# Editing a nanobody against ribosomal protein uL29

The target is large ribosomal subunit protein uL29 from Thermoproteota.

Target sequence: MGKYLLRTDDIRKMSREERLRKLQELREELVKLRLKAAVGTLENPGAIRAIRKSIARILTVMREEELGIRRGGEG

Starting nanobody, numbered sequentially: QVQLVESGGGLVQAGGSLRLSCAASGRPLSSYYMGWFRQAPGKEREFVAAINFDGSRTYYADSVKGRFTISRDNAKNTVYLQMNSLKPEDTAVYYCAASKFFSSSGPAEDDYDYWGQGTQVTVSS

Predicted starting complex, target first:
């Protein structure tokens, strides 16, 4: 169960702008959760792992589209 | 940032139908998981239905499966709840909610970041 774990197929359906917005939101949330972990108040340590995985998935999808730009259209 | 406004509630006889709408302003809903919750008098708010970014996945509470249908029209920035075969126990205030981060099957209120003010649905026997 991943509160912060985005599905790769959902990420592929997002526009570039939506992916960038989501990436920023996850990074801001990661900062908040890391602060909670540092002071010992984070109740769900798996949340940090899930956010990092979702960030990685977004970055991977964006790089795949950059590398395949001539085959995947303009985007 | 995102403002959600529900409409379409009202009084209806058992067995009837209503369609709720949730109009959003401020940001496009196309990047959000959307949900409907309801709260009956004296009860905790409970999950009703959810829909992913493009509508390809929907989720329903067992109590409403087969009777309610969640849908979205991203061009109109609106989410709908079609409620058929209504029962008196469906009487509640219905809330629309949006999630920034989540997630294929989030029935928990804590997964949702933005909430509407609610619309009353009353089903008479």
């Amino acid at each position: 169960m991943g509160k912060y774990l985005l599905r790769t197929d959902d990420i592929r359906k997002m526009s570039r702008e939506e992916r960038l917005r989501k990436l920023q939101e996850l990074r801001e949330e990661l900062v908040k959760l890391r602060l909670k972990a540092a002071v010992g108040t984070l109740e769900n340590p798996g949340a940090i792992r899930a956010i990092r995985k979702s960030i990685a998935r977004i970055l991977t999808v964006m790089r795949e589209e950059e590398l395949g730009i001539r085959r995947g259209g303009e985007g | 940032q995102v403002q959600l406004v529900e409409s379409g509630g009202g009084l209806v006889q058992a067995g009837g139908s209503l369609r709720l709408s949730c109009a959003a302003s401020g940001r496009p809903l196309s990047s959000y998981y959307m949900g409907w919750f309801r709260q009956a008098p004296g009860k905790e708010r409970e999950f009703v239905a959810a829909i992913n970014f493009d509508g390809s996945r929907t989720y329903y509470a067992d109590s409403v499966k087969g009777r309610f249908t969640i849908s979205r029209d991203n061009a109109k920035n609106t989410v709908y709840l079609q409620m058929n075969s209504l029962k008196p126990e469906d009487t509640a205030v219905y809330y629309c909610a949006a999630s920034k981060f989540f997630s294929s099957s989030g029935p928990a209120e804590d997964d949702y970041d933005y909430w509407g003010q609610g619309t009353q649905v009353t089903v008479s026997s």

All structures and changes in binding described here are computational predictions, and none has been confirmed by measurement.

## 1. S31→G

The binder's S31, in CDR1, rests against target E18 and makes a backbone hydrogen bond to target K22. Glycine leaves predicted binding about the same, so the starting design remains the parent sequence, the best so far and the base for further edits. The backbone bond survives, the E18 contact goes, and binder D111 meets target K3. Serine's side chain apparently contributes little.

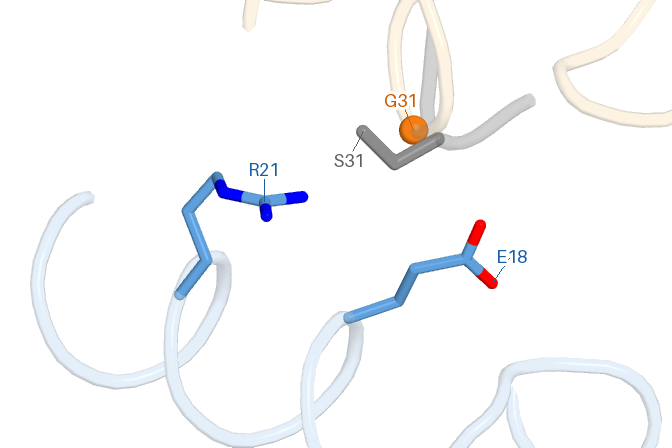
S31→G near E18 and R21, with the old side chain in gray, the new residue in orange and target residues in blue. Only one of the repeated predictions is pictured each time, with dashes for its possible hydrogen bonds; a bond that most other predictions lack is treated as absent in the text.

## 2. Y32→N + S103→Y

Y32 in CDR1 only grazes target E25, as S103 in CDR3 does target G2 and K3. The pair makes no real difference to predicted binding and is not kept. N32 brushes target K22, Y103 leans on target K3, and binder F102 reaches target L6. The added packing may be worth little, or the edits may offset each other.

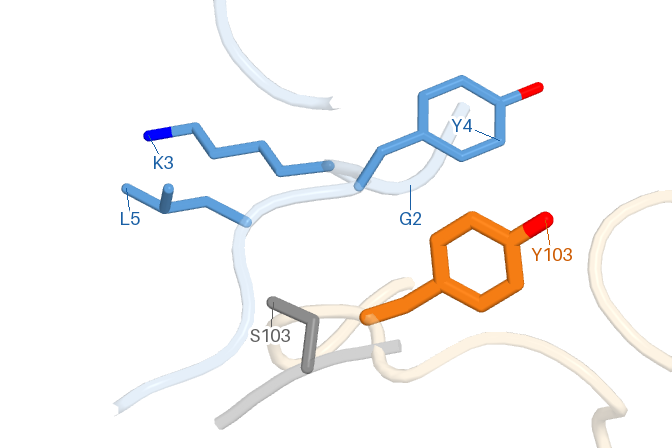
S103→Y beside target G2, K3, Y4 and L5.

## 3. R27→G

R27 in CDR1 forms a salt bridge with target E25 but also sits near the positive target R21. Binding is predicted to hold steady with glycine, and the parent sequence stands. G27 has no lasting contact with the target, so an attraction and a repulsion disappear together and plausibly cancel.

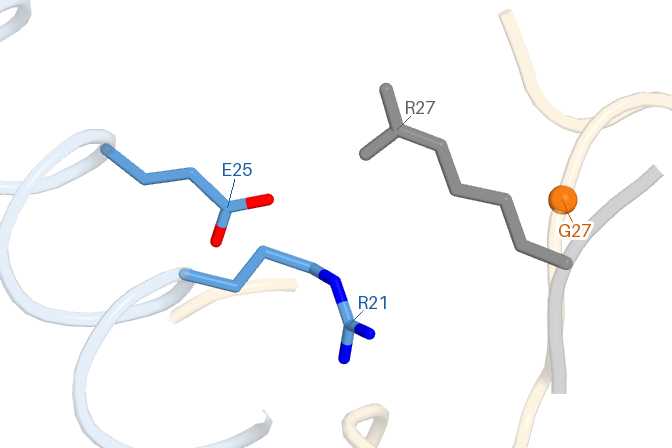
R27→G with target R21 and E25.

## 4. P107→S

P107 in CDR3 makes no consistent contact with the target. Serine here is predicted to boost binding, and this candidate becomes the parent sequence.

S107 does not engage the target either. Elsewhere, binder F102 gains a backbone-to-backbone hydrogen bond with target K3, while binder Y33 loses its bond to target D10. Proline restricts backbone geometry, so removing it may let CDR3 settle better against the target's N-terminal loop.

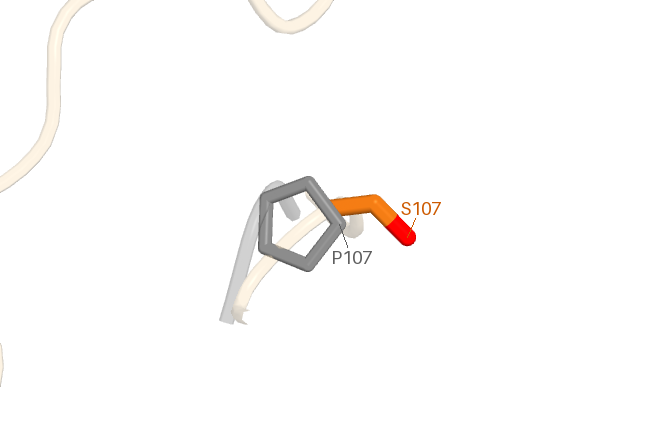
P107→S, with no target residue near enough to draw.

## 5. F101→L

The ring of F101 in CDR3 lies against target K3 and Y4 in the loop, and E25, L26 and E29 on a helix. Leucine is predicted to diminish binding, so phenylalanine stays. This candidate cannot be placed reliably on the target, leaving its contacts unknown. Leucine is hydrophobic too, which suggests that spanning loop and helix also takes the size and flat face of a ring.

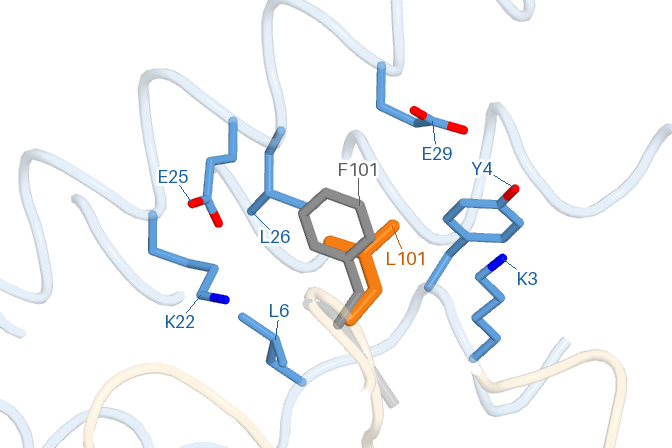
F101→L among target K3, Y4, L6, K22, E25, L26 and E29.

## 6. S31→T

In the current parent sequence, binder S31 offers only its backbone hydrogen bond to target K22. The prediction for threonine is a boost in binding, and the edit is carried forward.

T31 keeps that bond and also nestles against target M14 and E18, although binder N52 loses a hydrogen bond to target D10. Threonine's extra methyl group probably fills space beside the methionine and the nonpolar stem of the glutamate.

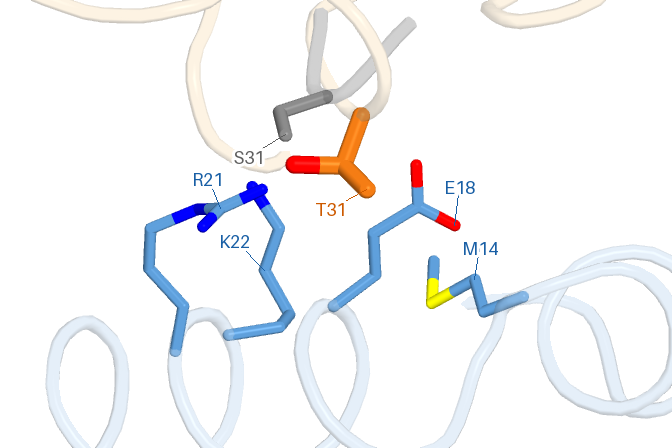
S31→T with target M14, E18, R21 and K22.

## 7. S56→E + F101→G

S56 in CDR2 hydrogen-bonds to target K13, while binder F101 spans the target's loop and helix. Together the edits are predicted to diminish binding, and both are dropped.

E56 forms a salt bridge with target K13, and binder K100 gains one with target E29, but G101 merely skims target K3, Y4 and L6. Given the leucine result, the missing ring is the likelier cause, though this candidate does not separate the edits.

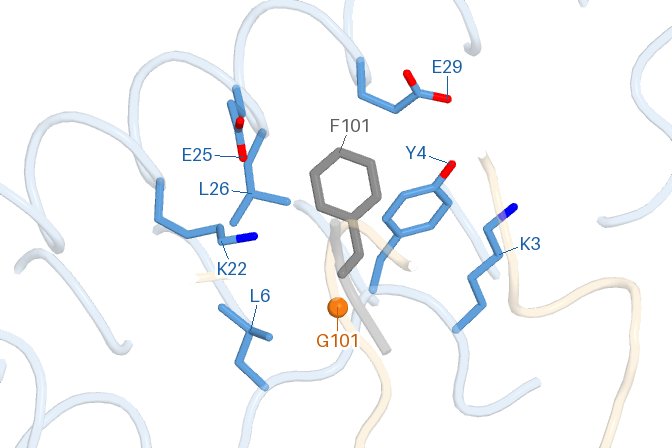
F101→G among target K3, Y4, L6, K22, E25, L26 and E29.

## 8. S56→T + R57→I

In CDR2, S56 bonds to target K13, and R57 forms a salt bridge with target D10 while lying against the like-charged target R7. Predicted binding diminishes with this pair, so the parent sequence is unchanged.

T56 loses hold of the target, and I57 only brushes R7. Relieving the repulsion seems not to repay the loss of the polar links to D10 and K13, but neither edit can be blamed alone.

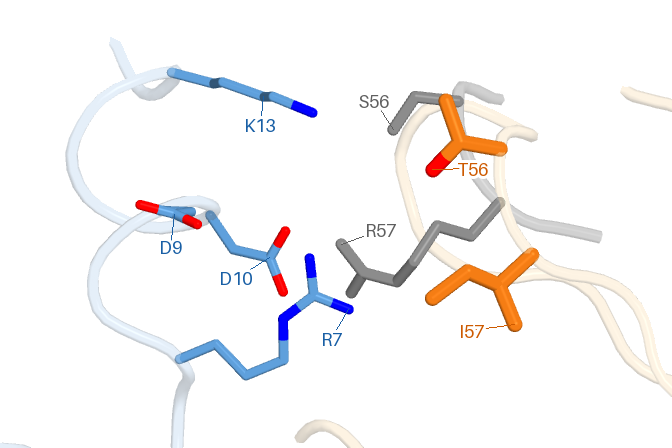
S56→T + R57→I near target R7, D9, D10 and K13.

## 9. S30→L + Y32→F

These CDR1 residues both hydrogen-bond to target glutamates, S30 to E18 and Y32 to E25. The candidate is predicted to diminish binding and is set aside.

L30 still touches E18, F32 has no stable contact, and binder R27 now lies against target R21. Each edit removes a hydroxyl, and the acidic side chains on this helix probably favor hydrogen-bond donors over plain hydrocarbon.

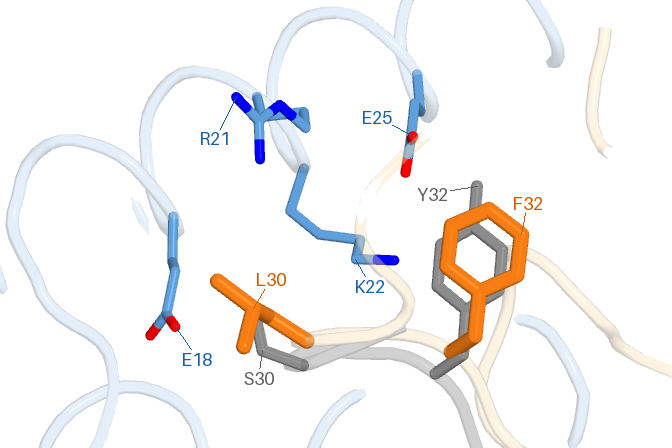
S30→L + Y32→F facing target E18, R21, K22 and E25.

## 10. T31→N + F101→E

Binder T31 contacts target M14, E18 and K22, and binder F101 covers target K3, Y4, E25, L26 and E29. Replacing both is predicted to diminish binding sharply, and neither edit is kept.

No trustworthy bound arrangement emerges, so any explanation rests on chemistry. Glutamate at 101 would remove the ring and bring negative charge near target E25 and E29, while asparagine at 31 lacks threonine's methyl group.

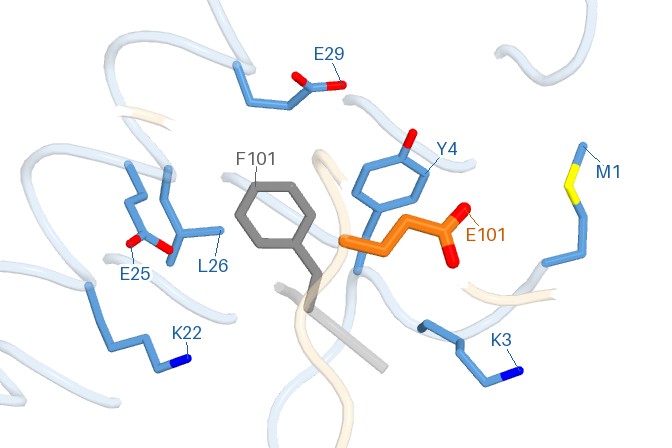
F101→E with target M1, K3, Y4, K22, E25, L26 and E29.

## 11. S56→D

Binder S56 has its hydrogen bond to target K13. With aspartate, predicted binding is essentially unchanged, and serine stays. D56 turns the link into a salt bridge. That may add little because burying a charge costs hydration, and because nearby binder D54 can already pair with the same lysine.

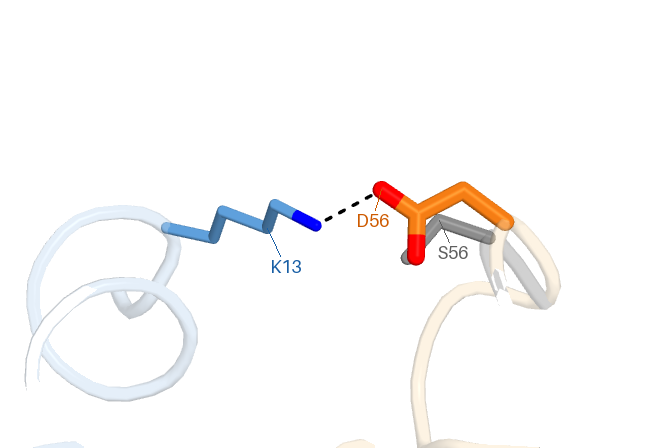
S56→D next to target K13.

## 12. Y33→F + S99→L

Y33 in CDR1 now has no regular target partner, and S99 in CDR3 only grazes target K3. This combination is predicted to boost binding and becomes the parent sequence.

Neither new side chain holds a target contact in this model. Binder T31 gains a hydrogen bond to target K22, binder F101 reaches the same lysine, and binder K100 pairs with target E29. Meanwhile binder R57 stops resting on target R7, and binder S103 loses its bond to the backbone of target L5. The effect looks indirect, perhaps through loop shape, and cannot be assigned to either edit.

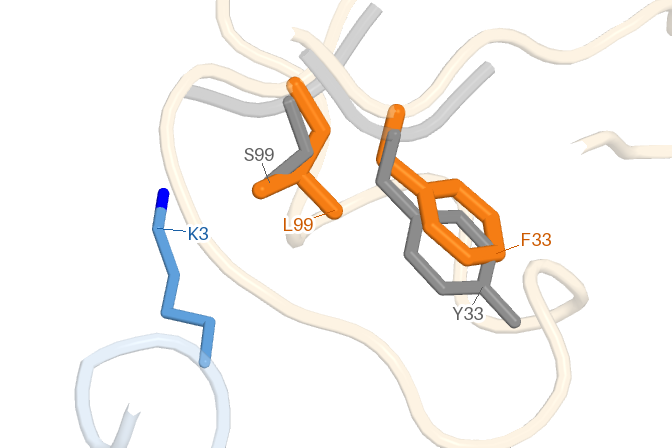
Y33→F + S99→L with target K3.

## 13. D111→G

D111 in CDR3 sits against target K3 and shares a backbone hydrogen bond with it. Glycine is predicted to diminish binding greatly, so aspartate remains. The model finds no dependable placement for this candidate. Aspartate may both hold K3 and brace CDR3, whereas glycine offers no side chain and makes the loop more flexible.

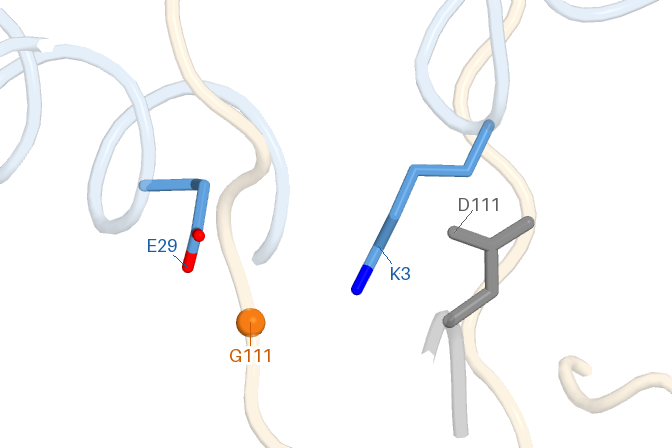
D111→G laid onto the parent sequence's pose, with target K3 and E29.

## 14. F53→N

F53 in CDR2 covers target D10, K13 and M14. Predicted binding diminishes steeply with asparagine, and the edit is discarded.

N53 finds no lasting contact, and the nanobody shifts on the target. Binder Y32 comes off target E25, and binder K100 moves away from target E29 and K32. The ring probably anchors CDR2 on the methionine and neighboring side-chain stems, which a small amide cannot cover.

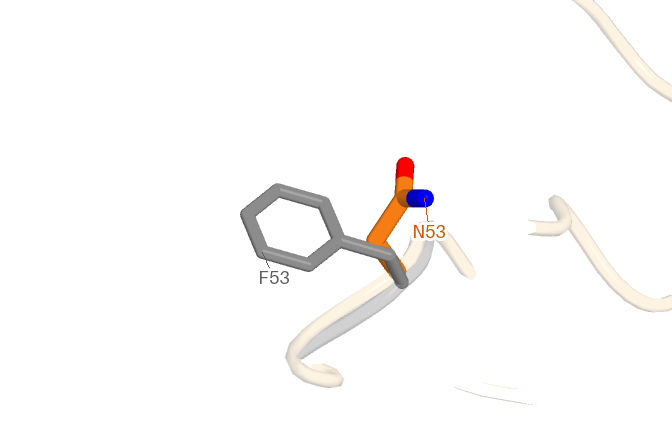
F53→N with the previous binder laid onto the new pose and no target residue near enough to draw.

## 15. S56→D + F101→W

Binder S56 bonds to target K13, and binder F101 now contacts target K3, Y4, K22, E25, L26 and E29. The pair is predicted to leave binding about level and is not adopted.

D56 again forms a salt bridge with K13, and W101 touches the same residues as phenylalanine, so the site appears to accept a larger ring. Binder K100 leaves target E29 and K32 to lie on target E25, and binder D113 loses a salt bridge to target K3, which may offset any gain.

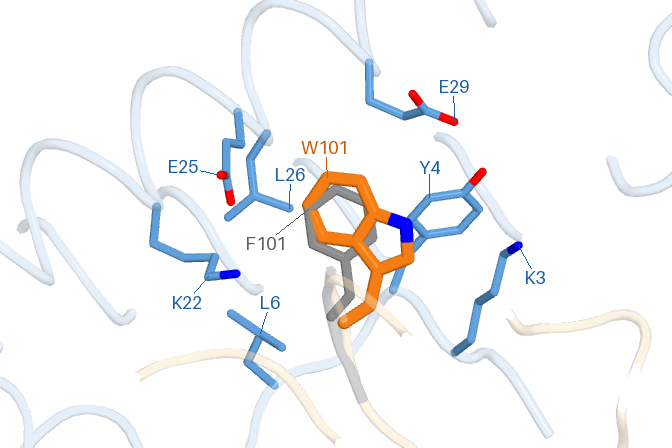
F101→W among target K3, Y4, L6, K22, E25, L26 and E29.

## 16. F53→L + S56→N

In CDR2, F53 lies across target D10, K13 and M14, with S56 also bonding to K13. These edits are predicted to diminish binding by a wide margin, and the parent sequence stands.

L53 reaches only D10, and N56 hardly meets K13. Binder F102 picks up target L6 and binder R57 moves clear of K13, but binder K100 loses its salt bridge to target E29. The result fits a need for the full ring at 53, although the edit at 56 may contribute.

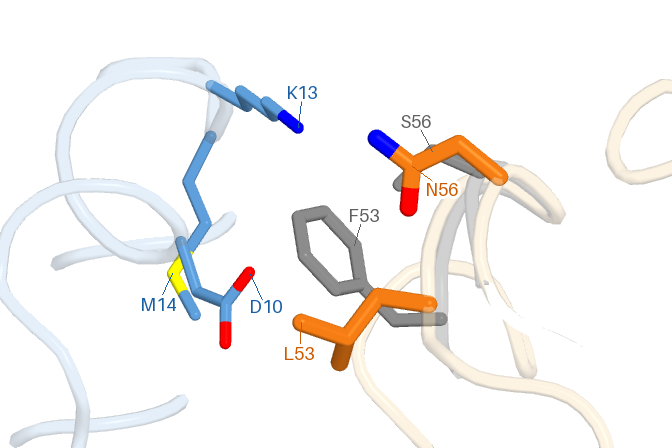
F53→L + S56→N beside target D10, K13 and M14.

## 17. D111→E

Binder D111 holds target K3 through packing and a backbone hydrogen bond. Glutamate is predicted to diminish binding severely and is not kept.

The nanobody repositions, leaving E111 in faint contact with target R52. Among other changes, binder T31 loses a hydrogen bond to target K22 and binder K100 its salt bridge to target E29. Since the charge is preserved and glycine also fares badly, aspartate's length and geometry seem to matter.

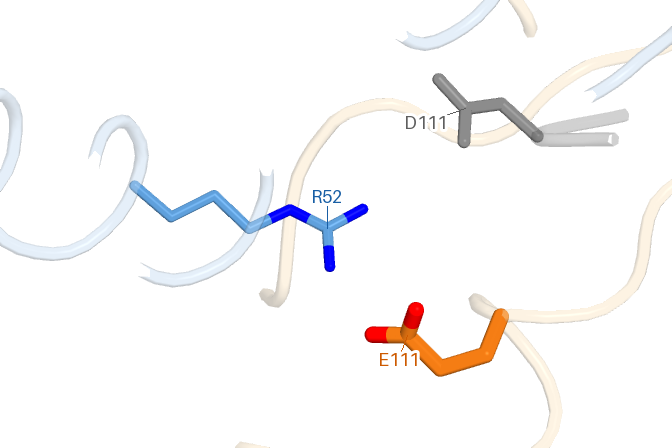
D111→E near target R52, with the previous binder laid onto the new pose.

## 18. L29→I + F101→W

L29 in CDR1 has no persistent target contact, while binder F101 lies against target K3, Y4, K22, E25, L26 and E29. Here the prediction is a boost in binding, and both edits enter the parent sequence.

I29 stays off the target, and W101 keeps the ring's partners. Binder K100 and D113 lose their salt bridges and K100 settles on target E25, just as in candidate 15, so the contacts do not explain the different outcome. Isoleucine may adjust CDR1 from within, but it is never tested alone.

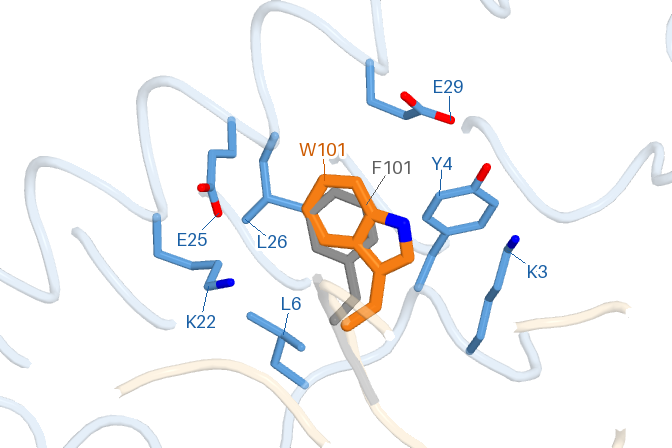
F101→W with target K3, Y4, L6, K22, E25, L26 and E29.

## The final design and what the target wants

Candidate 18 is the best overall. It carries L29→I + S31→T + Y33→F + S99→L + F101→W + P107→S, which together are predicted to boost binding greatly over the start, with a confidently modelled interface.

Final sequence: QVQLVESGGGLVQAGGSLRLSCAASGRPISTYFMGWFRQAPGKEREFVAAINFDGSRTYYADSVKGRFTISRDNAKNTVYLQMNSLKPEDTAVYYCAALKWFSSSGSAEDDYDYWGQGTQVTVSS

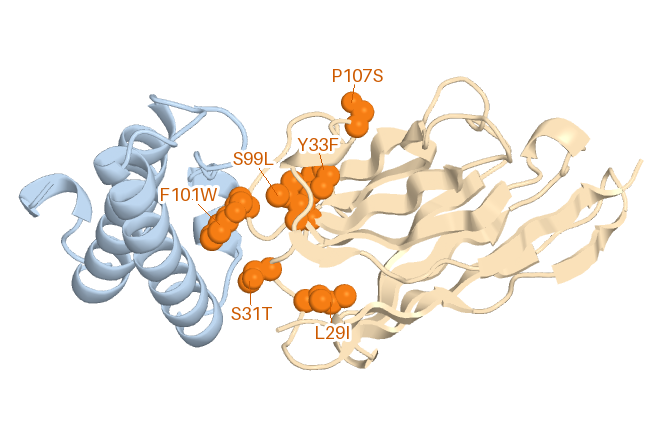
The final complex, with the target in pale blue, the binder in pale orange and side chains that differ from the start as orange spheres.

The predictions favor aromatic anchors at binder positions 53 and 101: phenylalanine at 53 over target D10, K13 and M14, and tryptophan or phenylalanine at 101 between the target's N-terminal loop and the helix bearing K22 to E29. They also favor aspartate specifically at binder 111, against target K3, which binder L99 and the F102 backbone also engage in the final model.

Around these anchors, the models prefer hydroxyl-bearing side chains. Binder S30 bonds to target E18, binder Y32 to target E25, and binder T31 to target K22 while resting on M14 and E18. Target K13 pairs with binder D54 and accepts either serine or aspartate at binder 56. Loop positions with little direct contact, such as binder 107, are also worth exploring.

The predictions argue against replacing either ring with a smaller or polar side chain, lengthening or removing the side chain at 111, or stripping the polar contacts from binder 30 and 32 or 56 and 57 together. An added salt bridge alone is no assurance of better predicted binding.